# Shaping a nanobody against a bacterial cupin

The target is a bacterial cupin type-2 domain-containing protein: MLVRSFDPGALFPAHEGTILAQGVFSAEEIGAPFGCAFGVLKPGMAQKPERVPVAKLYYVRYGEATLRIEDEERVIREGDVVFIPANAWHTVRNHADRDFSTFALWWTPQGGEP

The starting binder is a nanobody (VHH): QVQLVESGGGLVQAGDSLRLACAASGITISDFDLGWFRQAPGKEREYIARITRKGGNAYYADSVKGRYTISRDNAKNTAYLQMNSLKPEDTANYYCAAVRISEYDASGGFLSYWGQGTQVTVSS

Numbering runs sequentially along each chain and follows no antibody scheme. All structures and binding effects here are model predictions, and experiments might show something different.

At the start, the nanobody's framework and all three binding loops (CDRs) gather around the target stretch from Gly9 to Ala14. CDR3 also reaches target His15 and Val52, both in loops, and strands bearing Ala21 to Gly23, Gly35, Ala37, Lys56 and Trp106. Each mutant is built on and compared with the current lead, initially the starting nanobody.

## CDR3 and the target's strands

Problem: Binder Ser102 grazes target Trp106, while binder Phe110 lies against target Ala21, Gln22, Gly23, Ala37 and Trp106. What do Ser102→Arg and Phe110→Pro, both in CDR3, do together?

Solution: The pair is computed to be unfavorable, and no reliable binding pose emerges. Losing the broad aromatic ring is a plausible cause, though either substitution could be responsible.

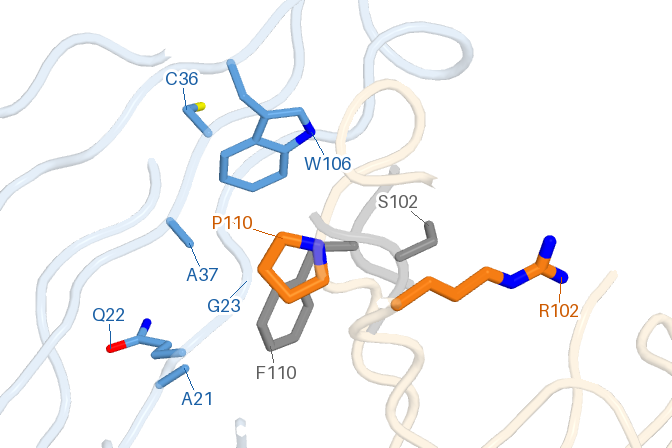
Phe110→Pro and Ser102→Arg with target Ala21, Gly23, Ala37 and Trp106, showing old side chains in gray, new ones in orange and target residues in blue. Each close-up shows one of several predicted models, with close polar atoms joined by dashes; the text follows the consensus of the predictions, so the two can differ.

Problem: In CDR1, Asp33 rests against target Phe12. In CDR3, Tyr104 hydrogen-bonds to target His15 and touches His15, Val52 and Lys56. How do Asp33→Ser and Tyr104→Arg fare?

Solution: This mutant is computed to be unfavorable. It cannot be placed with confidence, so its contacts are unknown. Arginine might sit poorly beside the positive target Lys56.

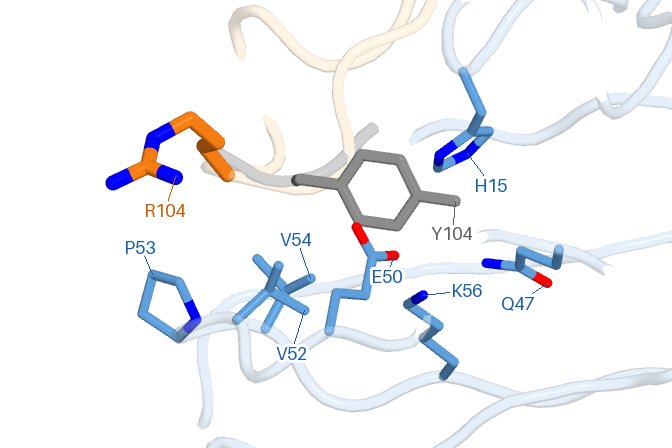
Tyr104→Arg with target His15, Val52 and Lys56.

Problem: CDR3 residues Asp105 and Ser107 only brush target Val54 and Ala27, respectively. What follows from Asp105→Ile and Ser107→Val?

Solution: Together they are computed to be unfavorable, leaving the pose uncertain. Such faint original contacts do not explain this, although two branched, nonpolar side chains could alter the loop's shape.

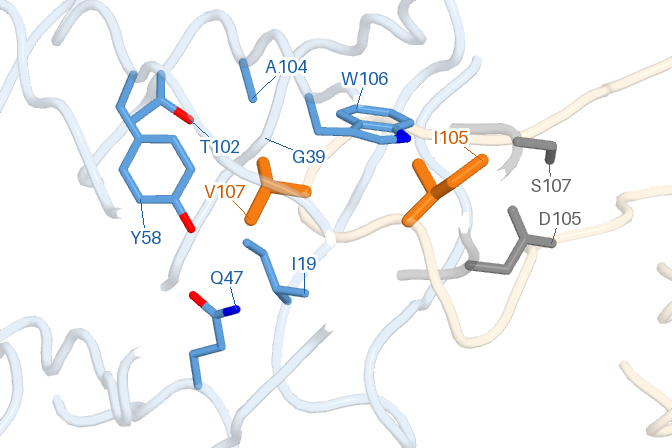
Asp105→Ile and Ser107→Val, laid onto the earlier design's pose, with target Ile19, Tyr58 and Trp106.

## CDR1 and CDR2 at target Phe12

Problem: Arg50 in CDR2 leans on target Phe12. What does Arg50→Leu change?

Solution: The substitution is computed to be neutral and is not kept. Leucine still meets target Phe12. Binder Arg45 gains a hydrogen bond to the target Gly9 backbone, while binder Ile101 leaves target Ala14. Packing here apparently needs no positive charge.

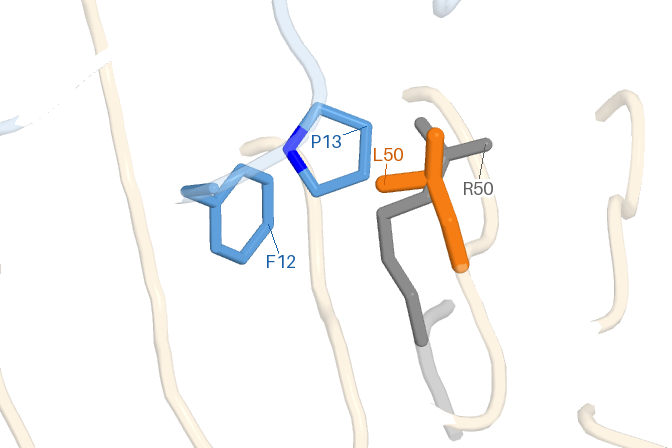
Arg50→Leu with target Phe12 and Pro13.

Problem: Binder Asp33 touches target Phe12, and binder Ser102 skims target Trp106. What happens with Asp33→Tyr and Ser102→Thr?

Solution: The combination is computed to be unfavorable. With no dependable pose, crowding by either larger side chain is only a guess.

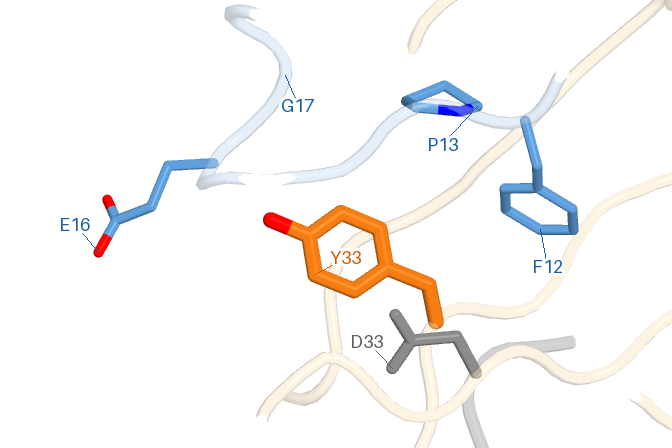
Asp33→Tyr with target Phe12, Pro13, Glu16 and Gly17.

## Around target His15, Trp106 and Phe12

Problem: In CDR3, Glu103 lightly touches target His15, Val54 and Trp106. The backbone of binder Gly108 hydrogen-bonds to target Trp106 and the target Gly35 backbone. How do Glu103→Tyr and Gly108→Lys fare?

Solution: This mutant is computed to be favorable and becomes the current lead. Tyr103 hydrogen-bonds to target His15 and nestles among His15, Val52, Val54, Lys56 and Trp106, whereas Lys108 finds no lasting contact. Binder Ala106 now meets target Trp106 and Trp107, and binder Arg50 bonds to the target Pro13 backbone, though binder Ile101 leaves target Ala14. Tyrosine's ring and hydroxyl seem suited to this partly nonpolar patch, but Lys108 could contribute by reshaping the loop.

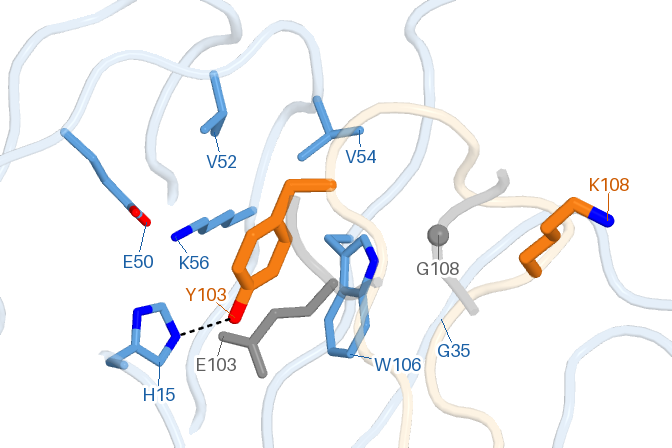
Glu103→Tyr and Gly108→Lys with target His15, Gly35, Val52, Val54, Lys56 and Trp106.

Problem: Binder Asp33 still touches target Phe12, and the backbone of binder Ser102 now hydrogen-bonds to target Trp106. What do Asp33→Arg and Ser102→Ala do?

Solution: They are computed to be strongly unfavorable, and the mutant has no trustworthy pose. The charge reversal, the lost serine hydroxyl or both could be at fault.

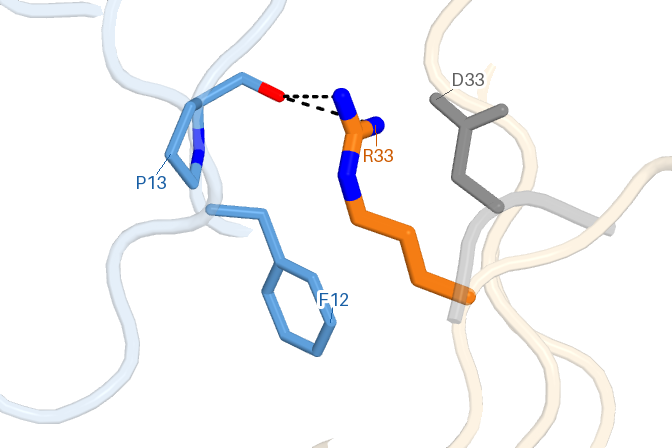
Asp33→Arg with target Phe12 and Pro13.

Problem: Binder Tyr103 occupies the patch beside target His15, and binder Phe110 covers target Ala21 to Gly23, Ala37 and Trp106. What comes of Tyr103→Lys with Phe110→Leu?

Solution: The effect is computed to be strongly unfavorable, with no reliable placement. Removing both rings probably costs packing, and lysine may also repel target Lys56.

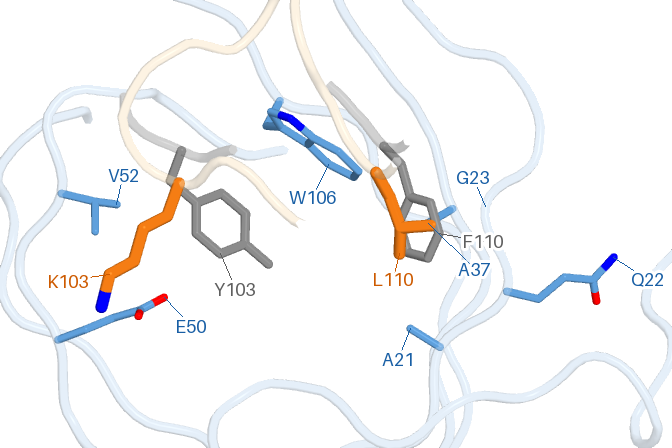
Tyr103→Lys and Phe110→Leu with target Ala21, Gly23, Ala37, Val52 and Trp106.

Problem: Binder Asp33 sits against target Phe12. How does Asp33→Glu, one methylene longer, compare?

Solution: Computed to be favorable, it joins the current lead. Glu33 still touches target Phe12, and binder Arg45 gains a hydrogen bond to the target Gly9 backbone. Binder Arg50 loses its bond to target Pro13, and binder Tyr103 leaves target Val52 and Val54. The extra reach may let the nanobody settle differently, but these contacts do not clearly explain the gain.

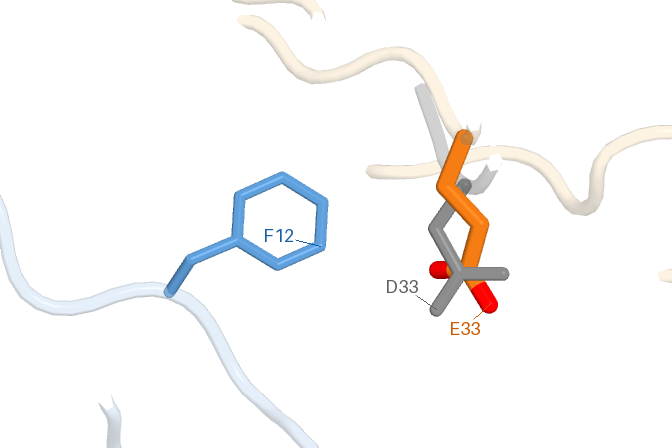
Asp33→Glu with target Phe12.

## CDR3 near target Ser26, and CDR2 near target Pro13

Problem: In CDR3, Ser107 and Leu111 scarcely reach target Ala27 and Ser26, respectively. What do Ser107→Arg and Leu111→Thr bring?

Solution: The pair is computed to be favorable, and both enter the current lead. Thr111 settles against target Ser26, Arg107 only grazes target Ala27 and Pro33, and binder Tyr103 regains target Val52 and Val54. A small polar threonine plausibly suits a serine neighbor, though neither substitution is tested alone.

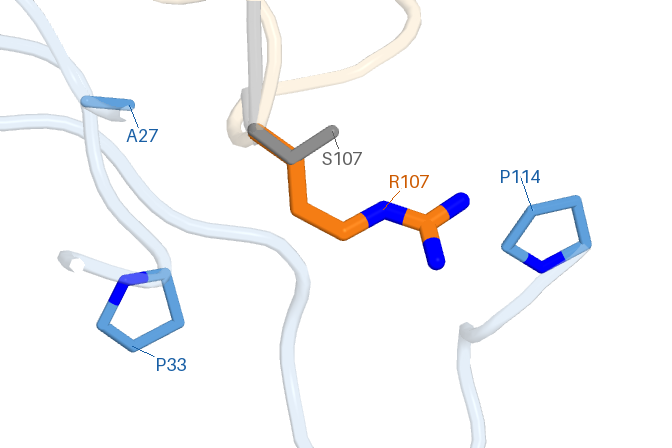
Ser107→Arg with target Ala27, Pro33 and Pro114.

Problem: Binder Arg50 lies against target Phe12 and Pro13, while binder Ser102 bonds through its backbone to target Trp106. How do Arg50→Tyr and Ser102→Asn fare?

Solution: This mutant is computed to be unfavorable. Both positions keep those contacts, and binder Ala97 and Arg107 gain packing with target Phe12 and Pro33, respectively. Binder Thr111 loses target Ser26, however, perhaps reflecting a less comfortable overall fit.

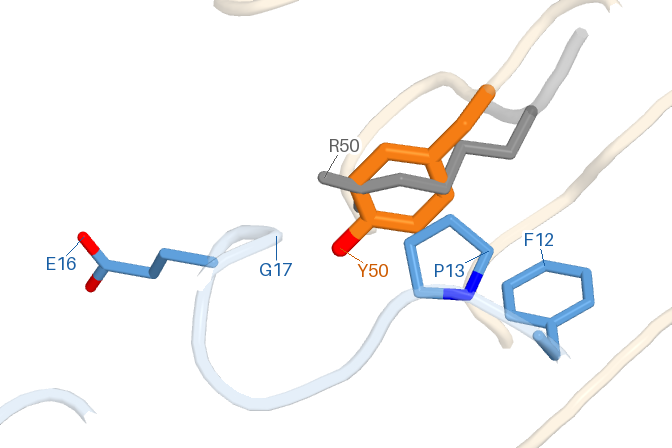
Arg50→Tyr with target Phe12 and Pro13.

Problem: Binder Arg50 contacts target Phe12 and Pro13, and Gly109 in CDR3 brushes target Gly35 and Trp106. What follows from Arg50→Ile and Gly109→Thr?

Solution: The result is computed to be strongly unfavorable. Ile50 keeps both contacts and Thr109 reaches target Ser26, but binder Tyr103 loses target Val52 and Val54, and binder Phe110 loses target Ala21. A side chain at 109 may displace CDR3, though Ile50 could share the blame.

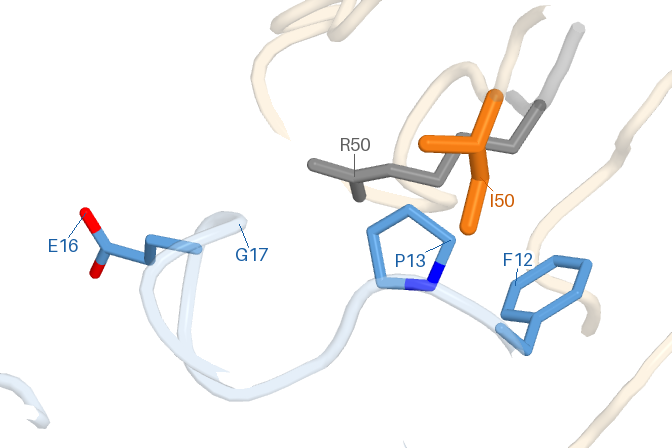
Arg50→Ile with target Phe12 and Pro13.

## The strand surface around target Gly23 and Gly35

Problem: Binder Phe110 spans target Ala21, Gln22, Gly23, Ala37 and Trp106. What does Phe110→Val do alone?

Solution: It is computed to be strongly unfavorable. Valine retains target Gly23, Ala37 and Trp106 but misses Ala21 and Gln22. Binder Glu44 and Tyr103 lose target Pro8 and Val54, respectively, and binder Arg45 loses its bond to target Gly9. This surface, rich in small residues, probably needs a broad ring to cover it.

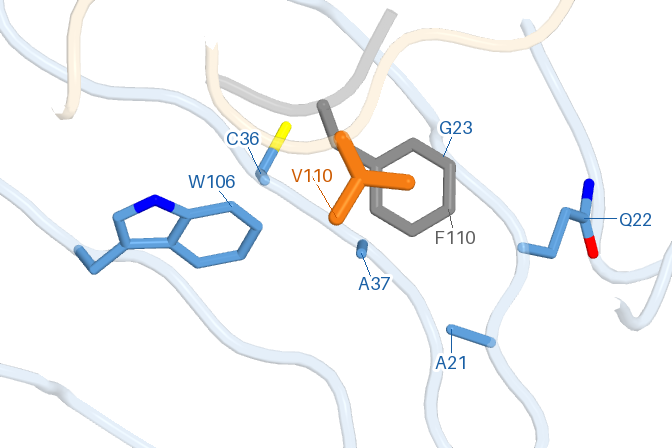
Phe110→Val with target Ala21, Gln22, Gly23, Ala37 and Trp106.

Problem: Binder Tyr103 hydrogen-bonds to target His15 and also touches Val52, Val54, Lys56 and Trp106. Binder Gly109 skims target Gly35 and Trp106. What happens with Tyr103→Phe and Gly109→Asn?

Solution: Together they are computed to be strongly unfavorable. Phe103 touches only target His15 and Trp106, without the hydrogen bond. Asn109 presses against target Gly35 and Trp106, and binder Thr111 leaves target Ser26. The missing hydroxyl and the loss of glycine's flexibility are both plausible causes.

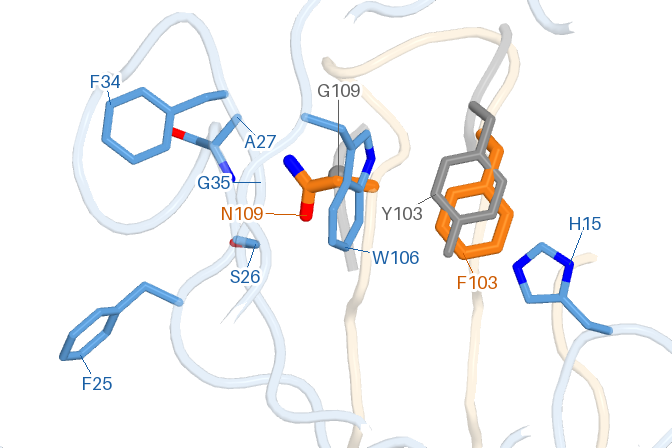
Tyr103→Phe and Gly109→Asn with target His15, Ser26, Gly35 and Trp106.

Problem: Binder Arg107 makes glancing contact with target Ala27 and Pro33, as binder Gly109 does with target Gly35 and Trp106. How do Arg107→Glu and Gly109→Lys compare?

Solution: The mutant is computed to be strongly unfavorable and cannot be positioned reliably. Lysine may not fit where glycine sits, but the charge reversal at 107 could matter too.

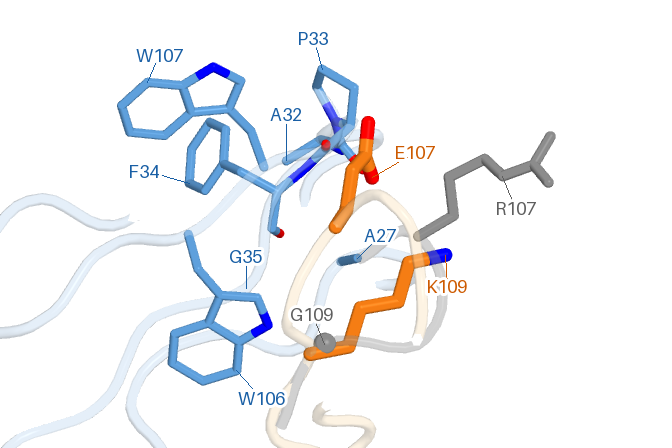
Arg107→Glu and Gly109→Lys, laid onto the earlier design's pose, with target Ala27, Pro33, Gly35 and Trp106.

## From target Pro13 across to Trp106

Problem: Binder Arg50 rests on target Phe12 and Pro13. What is the effect of Arg50→Lys?

Solution: The exchange is computed to be neutral, so the current lead keeps arginine. Lysine touches target Phe12 and hydrogen-bonds to the Pro13 backbone. Its hydrocarbon stretch, like leucine's earlier, seems an adequate replacement.

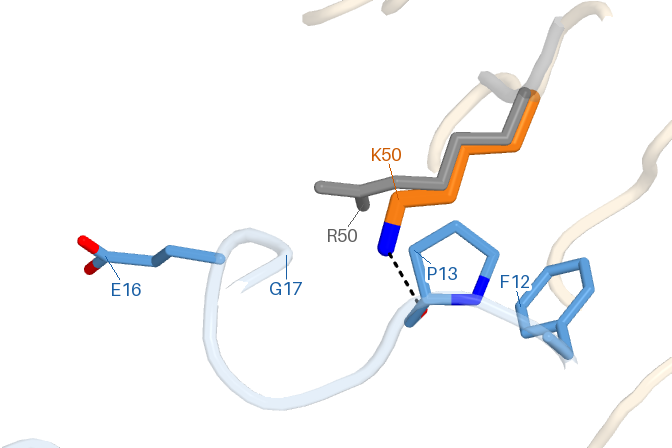
Arg50→Lys with target Phe12 and Pro13.

Problem: Binder Arg107 grazes target Ala27 and Pro33, and binder Phe110 covers target Ala21 to Gly23, Ala37 and Trp106. What do Arg107→Leu and Phe110→Leu do?

Solution: This pair is computed to be strongly unfavorable. Leu107 meets target Ala27, but Leu110 misses target Ala21 and Gln22. Binder Glu44 and Tyr103 lose target Pro8 and Val54, respectively, and binder Ser102 loses its bond to target Trp106. The resemblance to Phe110→Val suggests that the missing ring matters, without clearing Leu107.

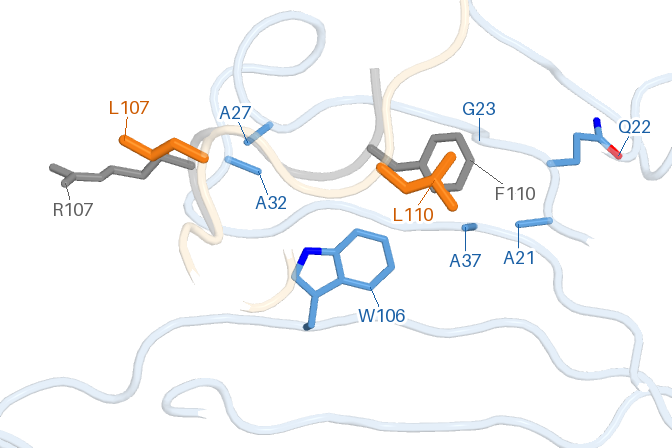
Arg107→Leu and Phe110→Leu with target Ala21, Gln22, Ala27 and Trp106.

Problem: Binder Ser102 hydrogen-bonds to target Trp106 through its backbone. How does Ser102→Ala fare alone?

Solution: The substitution is computed to be strongly unfavorable, although that bond survives. Binder Tyr103 shifts its hydrogen bond to the backbone of target His15 and loses target Val52 and Val54, while binder Ala106 gains target Phe34. The serine hydroxyl may help shape CDR3 and so position the neighboring tyrosine.

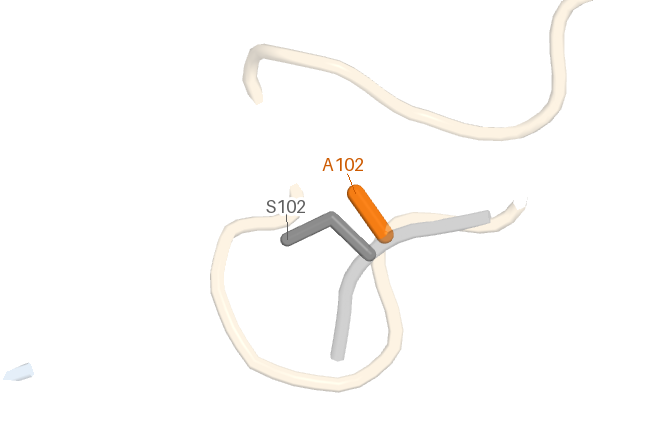
Ser102→Ala, with no target residue close enough to be drawn.

Problem: Binder Tyr103 bonds to target His15 amid Val52, Val54, Lys56 and Trp106, and binder Gly109 brushes target Gly35 and Trp106. What comes of Tyr103→Phe with Gly109→Tyr?

Solution: The combination is computed to be strongly unfavorable. Tyr109 hydrogen-bonds to target Glu50 and Lys56 and lies against Val54, Lys56 and Trp106, while Phe103 keeps only target Val52. The backbone bond to target Trp106 passes from binder Ser102 to Ala106, among other shifts. The new tyrosine seems to take over part of the old one's patch, and its contacts apparently do not repay the rearrangement.

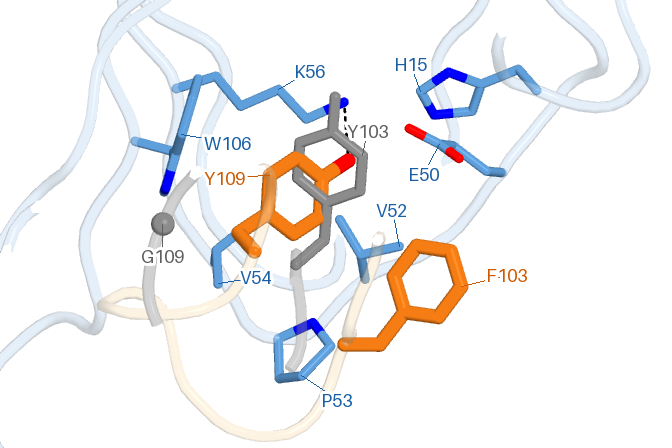
Tyr103→Phe and Gly109→Tyr with target His15, Glu50, Val52, Lys56 and Trp106.

## The whole interface

The best design carries Asp33→Glu, Glu103→Tyr, Ser107→Arg, Gly108→Lys and Leu111→Thr. Together these are computed to be strongly favorable relative to the start, and the interface is predicted with confidence.

Its sequence is: QVQLVESGGGLVQAGDSLRLACAASGITISDFELGWFRQAPGKEREYIARITRKGGNAYYADSVKGRYTISRDNAKNTAYLQMNSLKPEDTANYYCAAVRISYYDARKGFTSYWGQGTQVTVSS

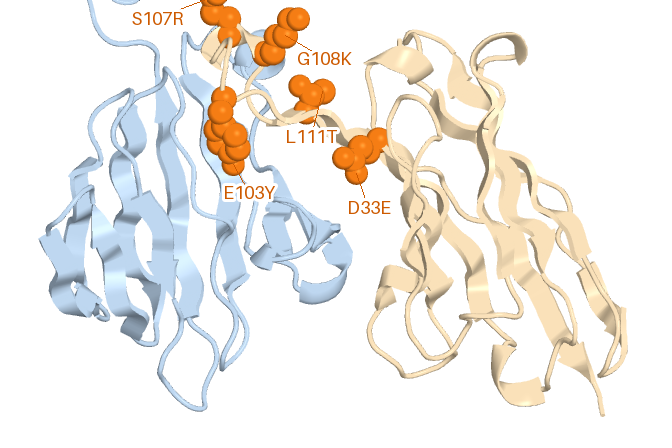
The final complex, with the target in pale blue, the binder in pale orange and side chains that differ from the start as orange spheres.

The predictions favor two aromatic anchors in CDR3. Phenylalanine at 110 covers the target strands around Gly23, and tyrosine at 103 combines packing with a hydrogen bond to target His15. Both touch target Trp106, as do binder Ile101, Ser102 and Ala106. Serine is favored at 102, and glycine is the safest choice at 109, although its replacements all come paired with other substitutions. Thr111 supplies a small polar contact with target Ser26, while the separate worth of Arg107 and Lys108 is unknown.

Around target Phe12, the predictions favor glutamate at binder position 33 and tolerate arginine, lysine or, in the starting design, leucine at 50. The framework contributes too, with Phe37 against target Leu11 and Phe12, and Arg45 forming a salt bridge with target Asp7.

They argue against shrinking the binder's Phe110, replacing its Tyr103 or Ser102, or adding bulk at 109. New contacts that come at the anchors' expense are usually a poor trade for predicted binding.